Substitutions in a minibinder against a bacterial DUF1851 domain-containing protein

Target: MSGSTTLLIEIGQSWGWTGIAPVQVVKENPFGNLLAQDTNGKYWRLCPEEVSCEIIAESKLELDLLFEDRSFLDDWYMTPLVSLAEDLCGPLPKNRKYHPRVPVVLCGDYGGSNLVTVDQIDQLRFSGDIGRQIKDLPDGSEIELKVVE

Starting binder: NPPPVATVEGNTLTLRLDKRKGVSKDSLDGDAGDDDEERARRKANREALTKFLDERGLDVSVLAHAEIEVLPQ

Computed backbone of the complex, before any changes:
């Protein structure tokens, strides 16, 4: 089974709460960001490390213009952070992505020992599930995070 | 008195949620711009979550099986 079909299924299952209904993954980066086309021809950027999933272009033409924009390209490729991750973790094995071990939305950072590699499907699952559960919680809430066995 | 800091007990992590949006990826400094109280709170959360993950065998994917519950005030 191609990785693209597996990714589409997992995006729908773990990130569907954002309203994304993906039909094609068109690009990905070493941190597992995904550029996906939805059922309406719009393009979403899914960022596991930031737990965000938003429309960035309304059409292919708009998307192509973004990829001509130097500022956008610098943000998409994340080159300084990828270089750091390669130095700390080595090159990416197949089906794995770089990720902050303590998620940034739970006060992790991108430095030092907080960068690891994770399975790409697992990354989509845990980042999507965390995002779904905290999206409506205000900062300052006292929460319990329990691992269900 | 100061509020409880993040704590770990078995399979349960208790913390005060701080979803501070991601830091600048270019700076690599998650605490840039924080005042002293914010920095301490974020450090406590980070340390507690690190301990939680270490005690669960160091695979961040365990968080796919986590349930989050708001504690009563």
């Amino acid at each position: 089974m191609s990785g693209s079909t597996t990714l589409l299924i997992e995006i729908g299952q773990s990130w569907g709460w954002t309203g994304i209904a993906p039909v094609q993954v068109v690009k990905e980066n070493p941190f597992g960001n995904l550029l996906a086309q939805d059922t309406n021809g719009k393009y979403w950027r899914l960022c596991p490390e930031e737990v965000s999933c938003e429309i960035i272009a309304e059409s292919k033409l708009e998307l192509d213009l973004l990829f001509e924009d130097r500022s956008f390209l610098d943000d998409w490729y994340m080159t300084p952070l990828v270089s750091l991750a390669e130095d700390l973790c080595g090159p990416l094995p197949k089906n794995r992505k770089y990720h902050p071990r303590v998620p940034v939305v739970l006060c992790g950072d991108y430095g030092g020992s907080n960068l690891v590699t994770v399975d790409q499907i697992d990354q989509l699952r845990f980042s999507g599930d965390i995002g779904r559960q905290i999206k409506d919680l205000p900062d300052g809430s006292e929460i319990e995070l329990k691992v269900v066995e | 008195n100061p509020p409880p800091v993040a704590t770990v007990e078995g399979n349960t992590l208790t913390l005060r949620l701080d979803k501070r949006k991601g830091v600048s990826k270019d700076s690599l400094d998650g605490d840039a711009g924080d005042d002293d109280e914010e920095r301490a709170r974020r450090k406590a959360n980070r340390e507690a979550l690190t301990k939680f993950l270490d005690e669960r065998g160091l695979d961040v994917s365990v968080l796919a099986h986590a349930e989050i519950e708001v504690l009563p005030q």

The site centres on a target strand around I143 and L145, flanked by a helix bearing F126 and I134 and a loop running through V102 and C107. The binder meets it with its second and third strands, two helices and their loops. All structures and binding effects here are predicted by computer, not measured in a laboratory. Each mutant is made from the incumbent, the best design so far, and compared with it.

1. Binder L13, in the second strand, makes a backbone hydrogen bond with target L145. Does L13->S impair binding? Yes, predicted binding is impaired. Serine keeps that bond, so the contacts offer little explanation; leucine may support the binder's own fold.

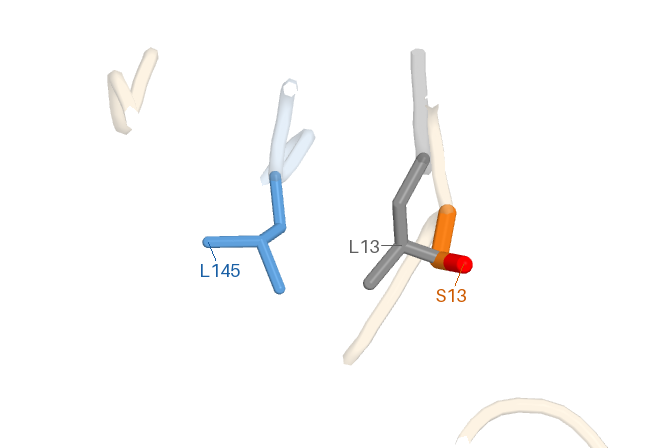
L13->S beside target L145, with the old side chain gray, the new one orange and target residues blue. Each close-up shows one of several predicted models, with close polar atoms joined by dashes; only those that persist from model to model count as bonds in the text.

2. Binder strand residue L17 lies against target L137, S141 and I143, and L53, in the first helix, against target R101. Is the L17->I, L53->M mutant at least as good as the incumbent? No, it is predicted to fall short. Both residues keep their partners and isoleucine adds target I134, leaving the cause unclear.

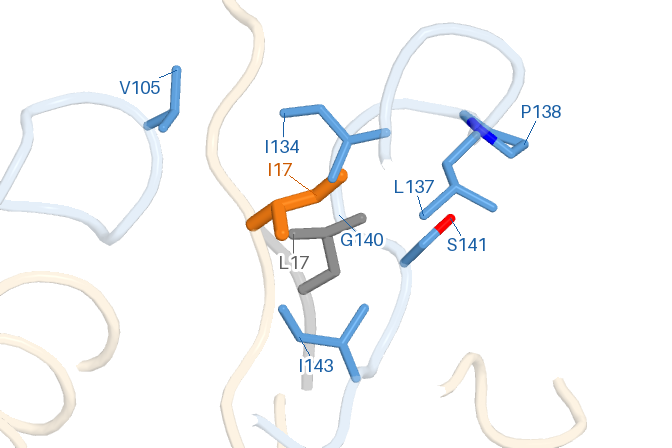
L17->I among target I134, L137, S141 and I143.

3. Binder loop residue R20 grazes target V104, and helix residue N45 touches target C107. Following R20->G and N45->Q, how does the binder compare? It is predicted to bind comparably. Glycine's backbone hydrogen-bonds to target D139 and glutamine to the backbone of target L106, without net benefit.

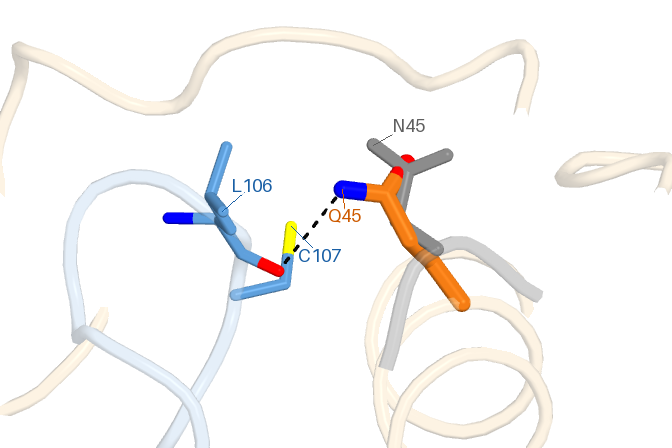
N45->Q beside target L106 and C107.

4. Binder loop residue K25 forms salt bridges with target E49 and E50, while E67, in the third strand, pairs with target K146 and touches V148. Is K25->Y with E67->T affinity-enhancing, reducing or neutral? Affinity-reducing, by prediction. Tyrosine moves to target D74 and D75, and threonine loses V148. Giving up a positive charge beside the glutamates is a plausible cost, though neither substitution is tested alone.

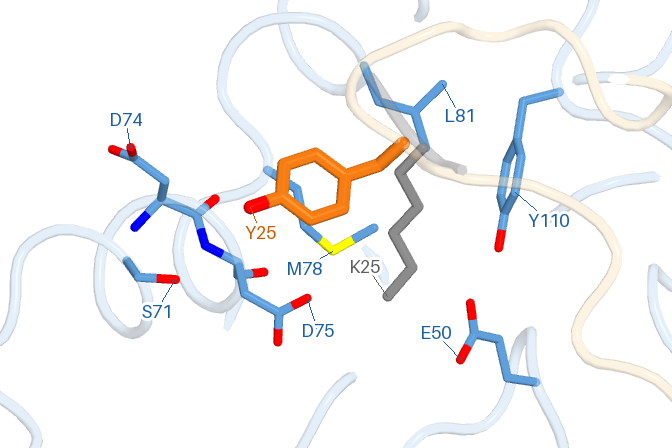
K25->Y with target E50, D74, D75 and M78.

5. Binder strand residue L15 pairs with target I143 and rests against it. With L15->F, would binding get stronger? No, it is expected to weaken. The ring also reaches target L106 and L145, but nearby strand contacts disappear, suggesting that its bulk disturbs the fit.

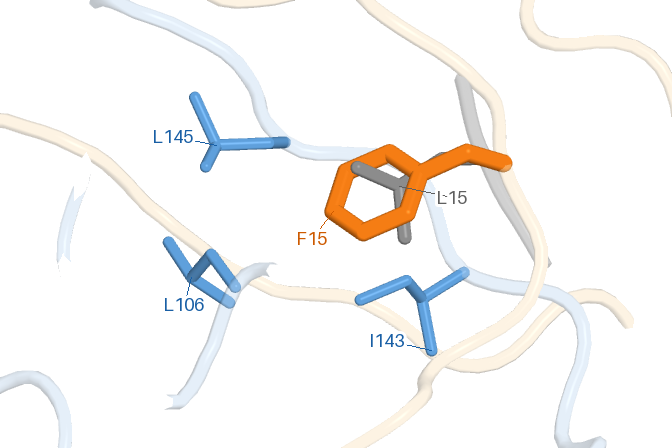
L15->F among target L106, I143 and L145.

6. Binder E69, in the third strand, pairs with target E144, placing like charges together. Does E69->Y leave binding intact? Yes, predicted binding is essentially untouched. Tyrosine removes the repulsion and leans on target K146, but salt bridges to target E50 and E149 lapse, perhaps offsetting this.

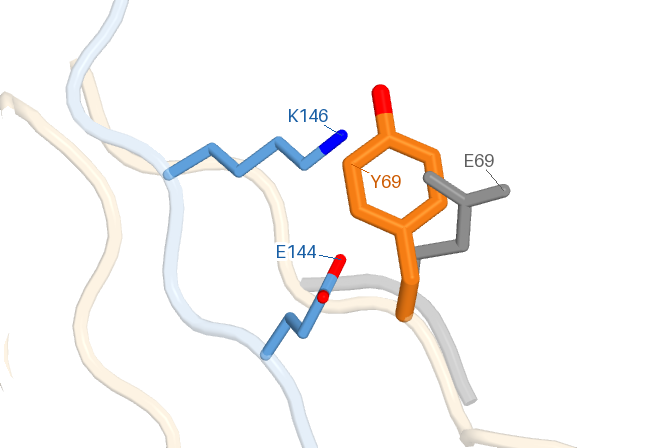
E69->Y near target E144 and K146.

7. Binder L49, in the first helix, contacts target V102 and L106, and A64, in the second, target R125 and F126. Do L49->K and A64->R impair binding? Yes, predicted binding is severely impaired. Lysine keeps V102 and hydrogen-bonds to the L106 backbone; arginine retains only F126. Charge on a greasy patch, or beside target R125, could be responsible.

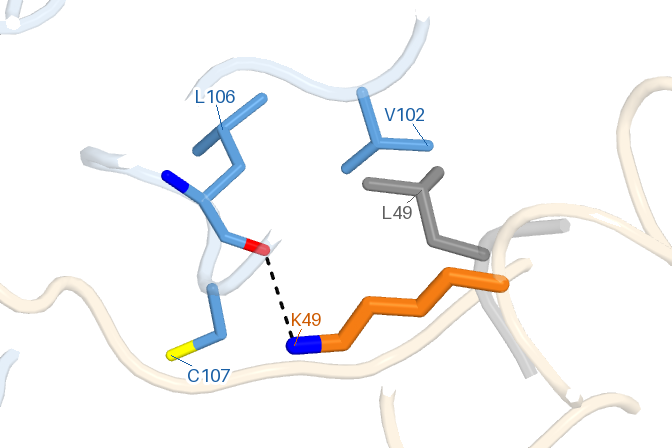
L49->K with target V102, L106 and C107, the old binder laid onto the new pose.

8. Binder V70, in the third strand, touches target L137. Does V70->R at least match the incumbent? Yes, it is predicted to surpass it, and becomes the incumbent. Arginine spans target L137 and P138, while binder L15 and L17 gain hydrophobic contacts. The longer side chain probably covers this surface better.

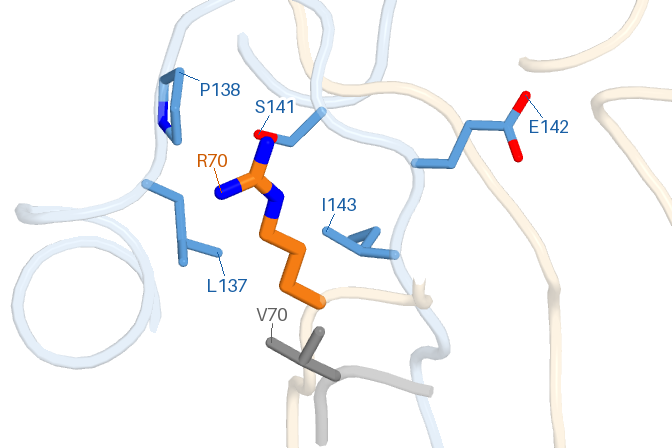
V70->R near target L137 and P138.

9. Binder F52, in the first helix, rests on target V147, and H65, in the second, pairs with and touches target V148. How does the binder compare after F52->W and H65->N? It binds worse in the prediction. Tryptophan keeps V147, while asparagine holds V148 by the backbone alone. That lost packing may matter, but the two effects cannot be separated.

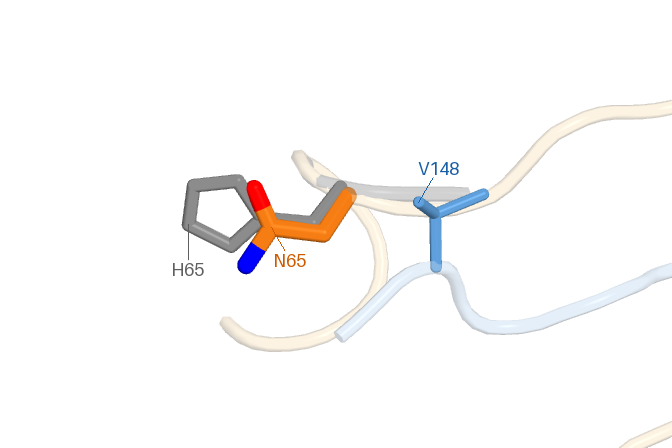
H65->N beside target V148.

10. In the binder's second helix, S61 touches target D122 and F126, and L63 nestles against target P103, I130 and L145. Which category fits S61->M with L63->G? Affinity-reducing, as modelled. Methionine reaches P103 and L145, but glycine makes no lasting contact. Removing a hydrophobic anchor and loosening the helix are likely costs.

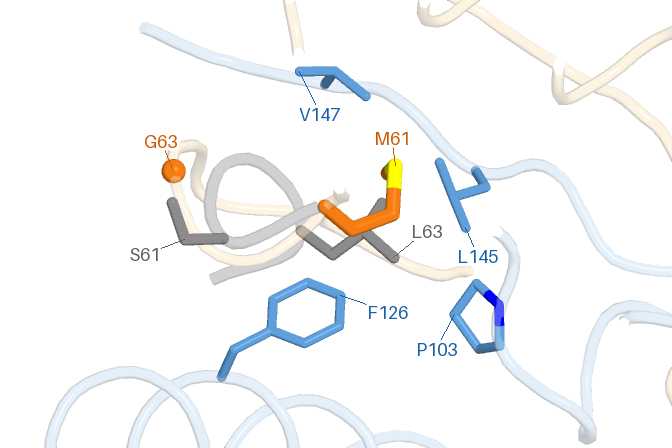
S61->M and L63->G with target P103, F126 and L145, the old binder laid onto the new pose.

11. Binder strand residue R16 hydrogen-bonds to the backbone of target G140, and E67 contacts target K146 and V148. Would R16->L with E67->Q strengthen binding? No, computed binding stays about the same. Leucine only brushes the target and glutamine preserves the glutamate's contacts, so neither charge seems essential here.

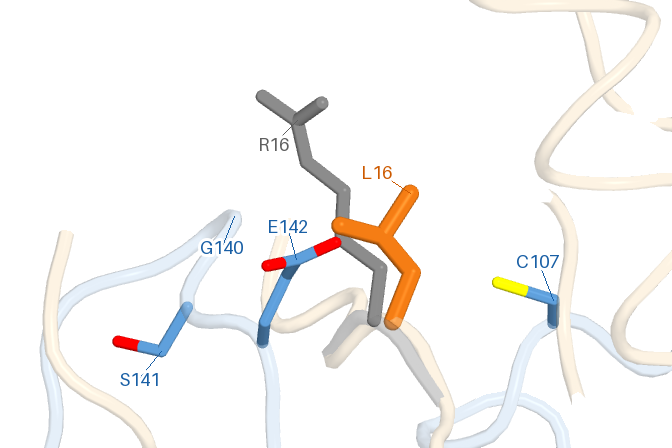
R16->L near target C107, G140, S141 and E142.

12. Binder S61 sits against target D122 and F126, and E69 faces target E144. Do S61->P and E69->R leave binding intact? No, they are predicted to impair it. Arginine forms a salt bridge with E144, but proline loses D122 and scarcely meets F126. That lost contact, or strain in the helix, may outweigh the bridge.

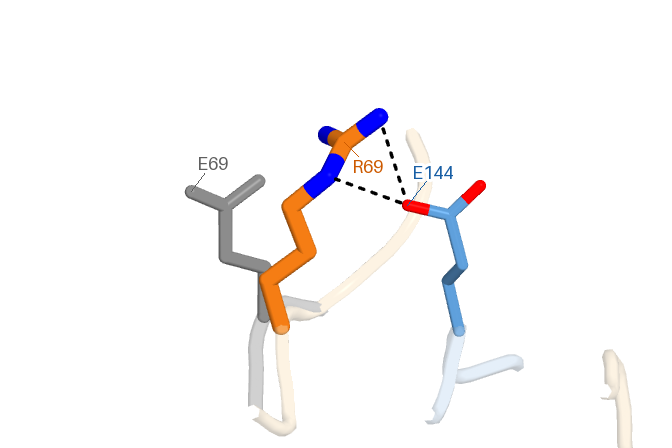
E69->R beside target E144.

13. Binder L17 contacts target I134, L137 and I143, and R42, in the first helix, touches target C107 and bonds to the G108 backbone. Do L17->R and R42->A impair binding? Yes, the predicted loss is large. The new arginine gives up packing with L137 and I143, and alanine hardly reaches C107. A charge among hydrophobic residues is a likely culprit, though not an isolated one.

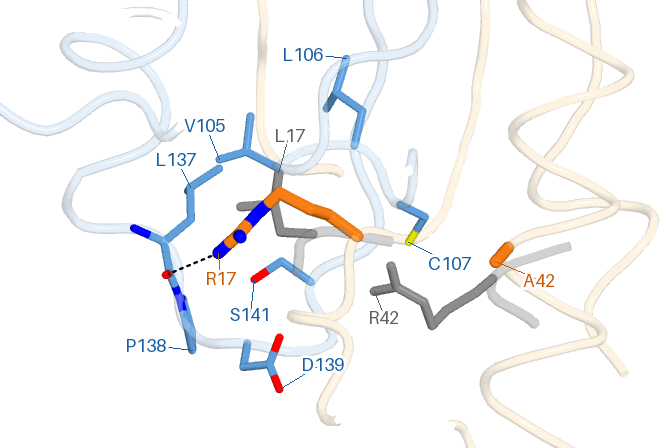
L17->R and R42->A with target V105, C107, L137 and S141.

14. Binder R42 meets target C107 and G108, and R70 covers target L137 and P138. Is the R42->V, R70->L mutant at least as good as the incumbent? Yes, it is predicted to match it, without replacing it. Valine keeps C107, and leucine touches target L137 and S141, suggesting that neither position strictly needs a charge.

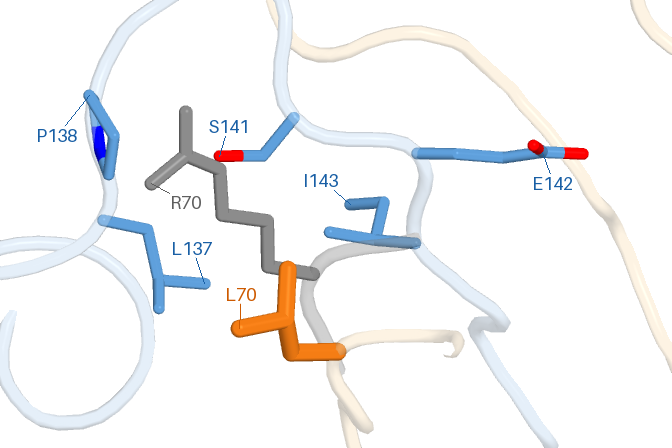
R70->L near target L137, P138 and S141.

15. Binder K19, in the second strand, hydrogen-bonds to the backbone of target I134, K135 and L137, and F52 rests on target V147. Following K19->L and F52->W, how does the binder compare? It is predicted to bind better, and becomes the incumbent. Leucine settles against I134 and L137 and pairs with target G140 and S141; tryptophan adds target E149. The strand pairing slides by two residues, so binder L13 now meets V147 instead of target L145. Leucine's fit to the hydrophobic patch may favor this shift, though tryptophan could contribute.

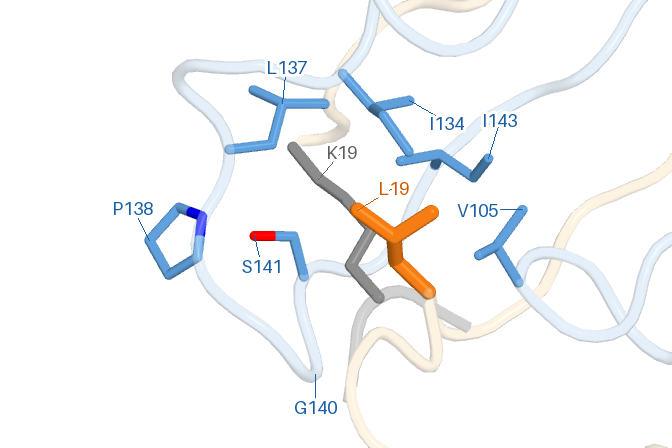
K19->L with target I134, L137, G140 and S141, the old binder laid onto the new pose.

16. Binder R56, in the first helix, forms a salt bridge with target E149. Is R56->K affinity-enhancing, reducing or neutral? Affinity-neutral, by prediction. Lysine keeps the bridge, so either positive side chain seems to serve.

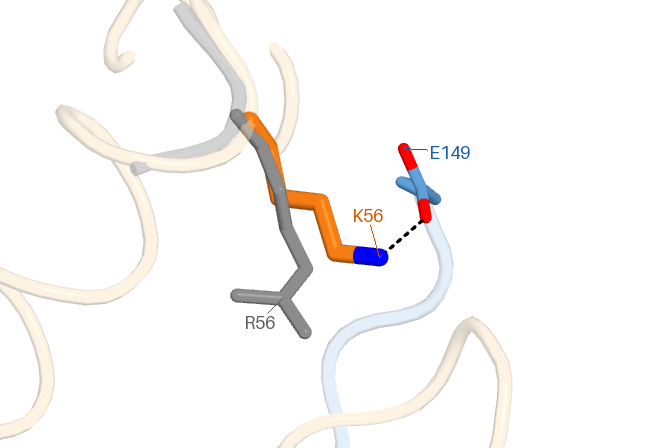
R56->K beside target E149.

17. Binder N45 touches target C107, and E69 still faces target E144. With N45->V and E69->R, would binding get stronger? Yes, it is predicted to strengthen, and this mutant becomes the incumbent. Valine offers C107 a nonpolar surface, and arginine turns repulsion into a salt bridge. Both may help, but the same bridge accompanied a predicted loss in mutant 12, so it guarantees nothing.

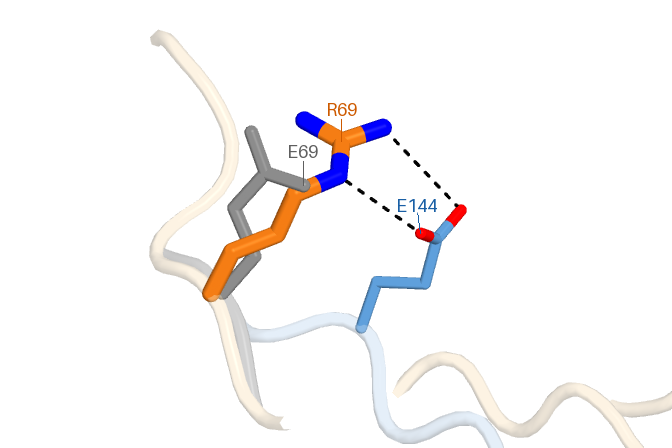
E69->R with target E144.

The best design overall is mutant 17, carrying K19->L, N45->V, F52->W, E69->R and V70->R. It is predicted to bind far better than the starting binder, with a confidently modelled interface.

Final binder: NPPPVATVEGNTLTLRLDLRKGVSKDSLDGDAGDDDEERARRKAVREALTKWLDERGLDVSVLAHAEIRRLPQ

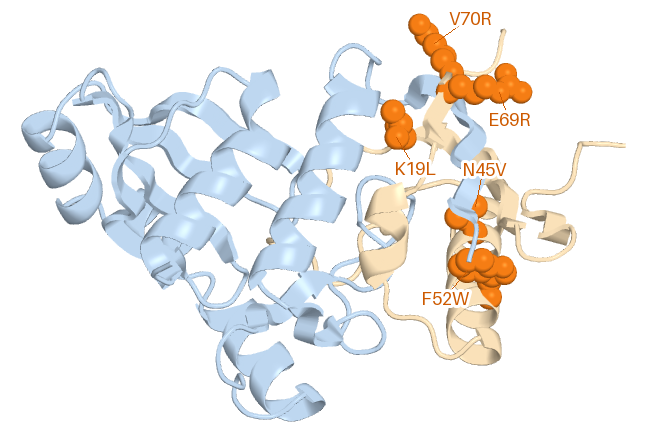
The final complex, with the target pale blue, the binder pale orange and side chains that differ from the start as orange spheres.

What does this target want? The predictions favor backbone pairing along target G140 to E149, supplied by the binder's second and third strands and backed by hydrophobic side chains. Binder L15, L17, L19 and I68 together cover target L106, I134, L137, I143 and L145, while binder L49 meets target V102 and binder L63 meets target P103 and I130. The best design also places binder V45 on target C107, W52 on target V147 and a long side chain at 70 on target L137.

Around this core, the predictions favor positive residues facing acids: binder K25 at target E49 and E50, arginine or lysine at 56 facing target E149, and R69 at target E144. They disfavor serine at binder 13 and phenylalanine at 15, both tested before the strand shifted. On the less certain evidence of paired substitutions, they also disfavor charges at binder 17, 49 or 64, tyrosine at 25, and proline or glycine at 61 and 63 respectively.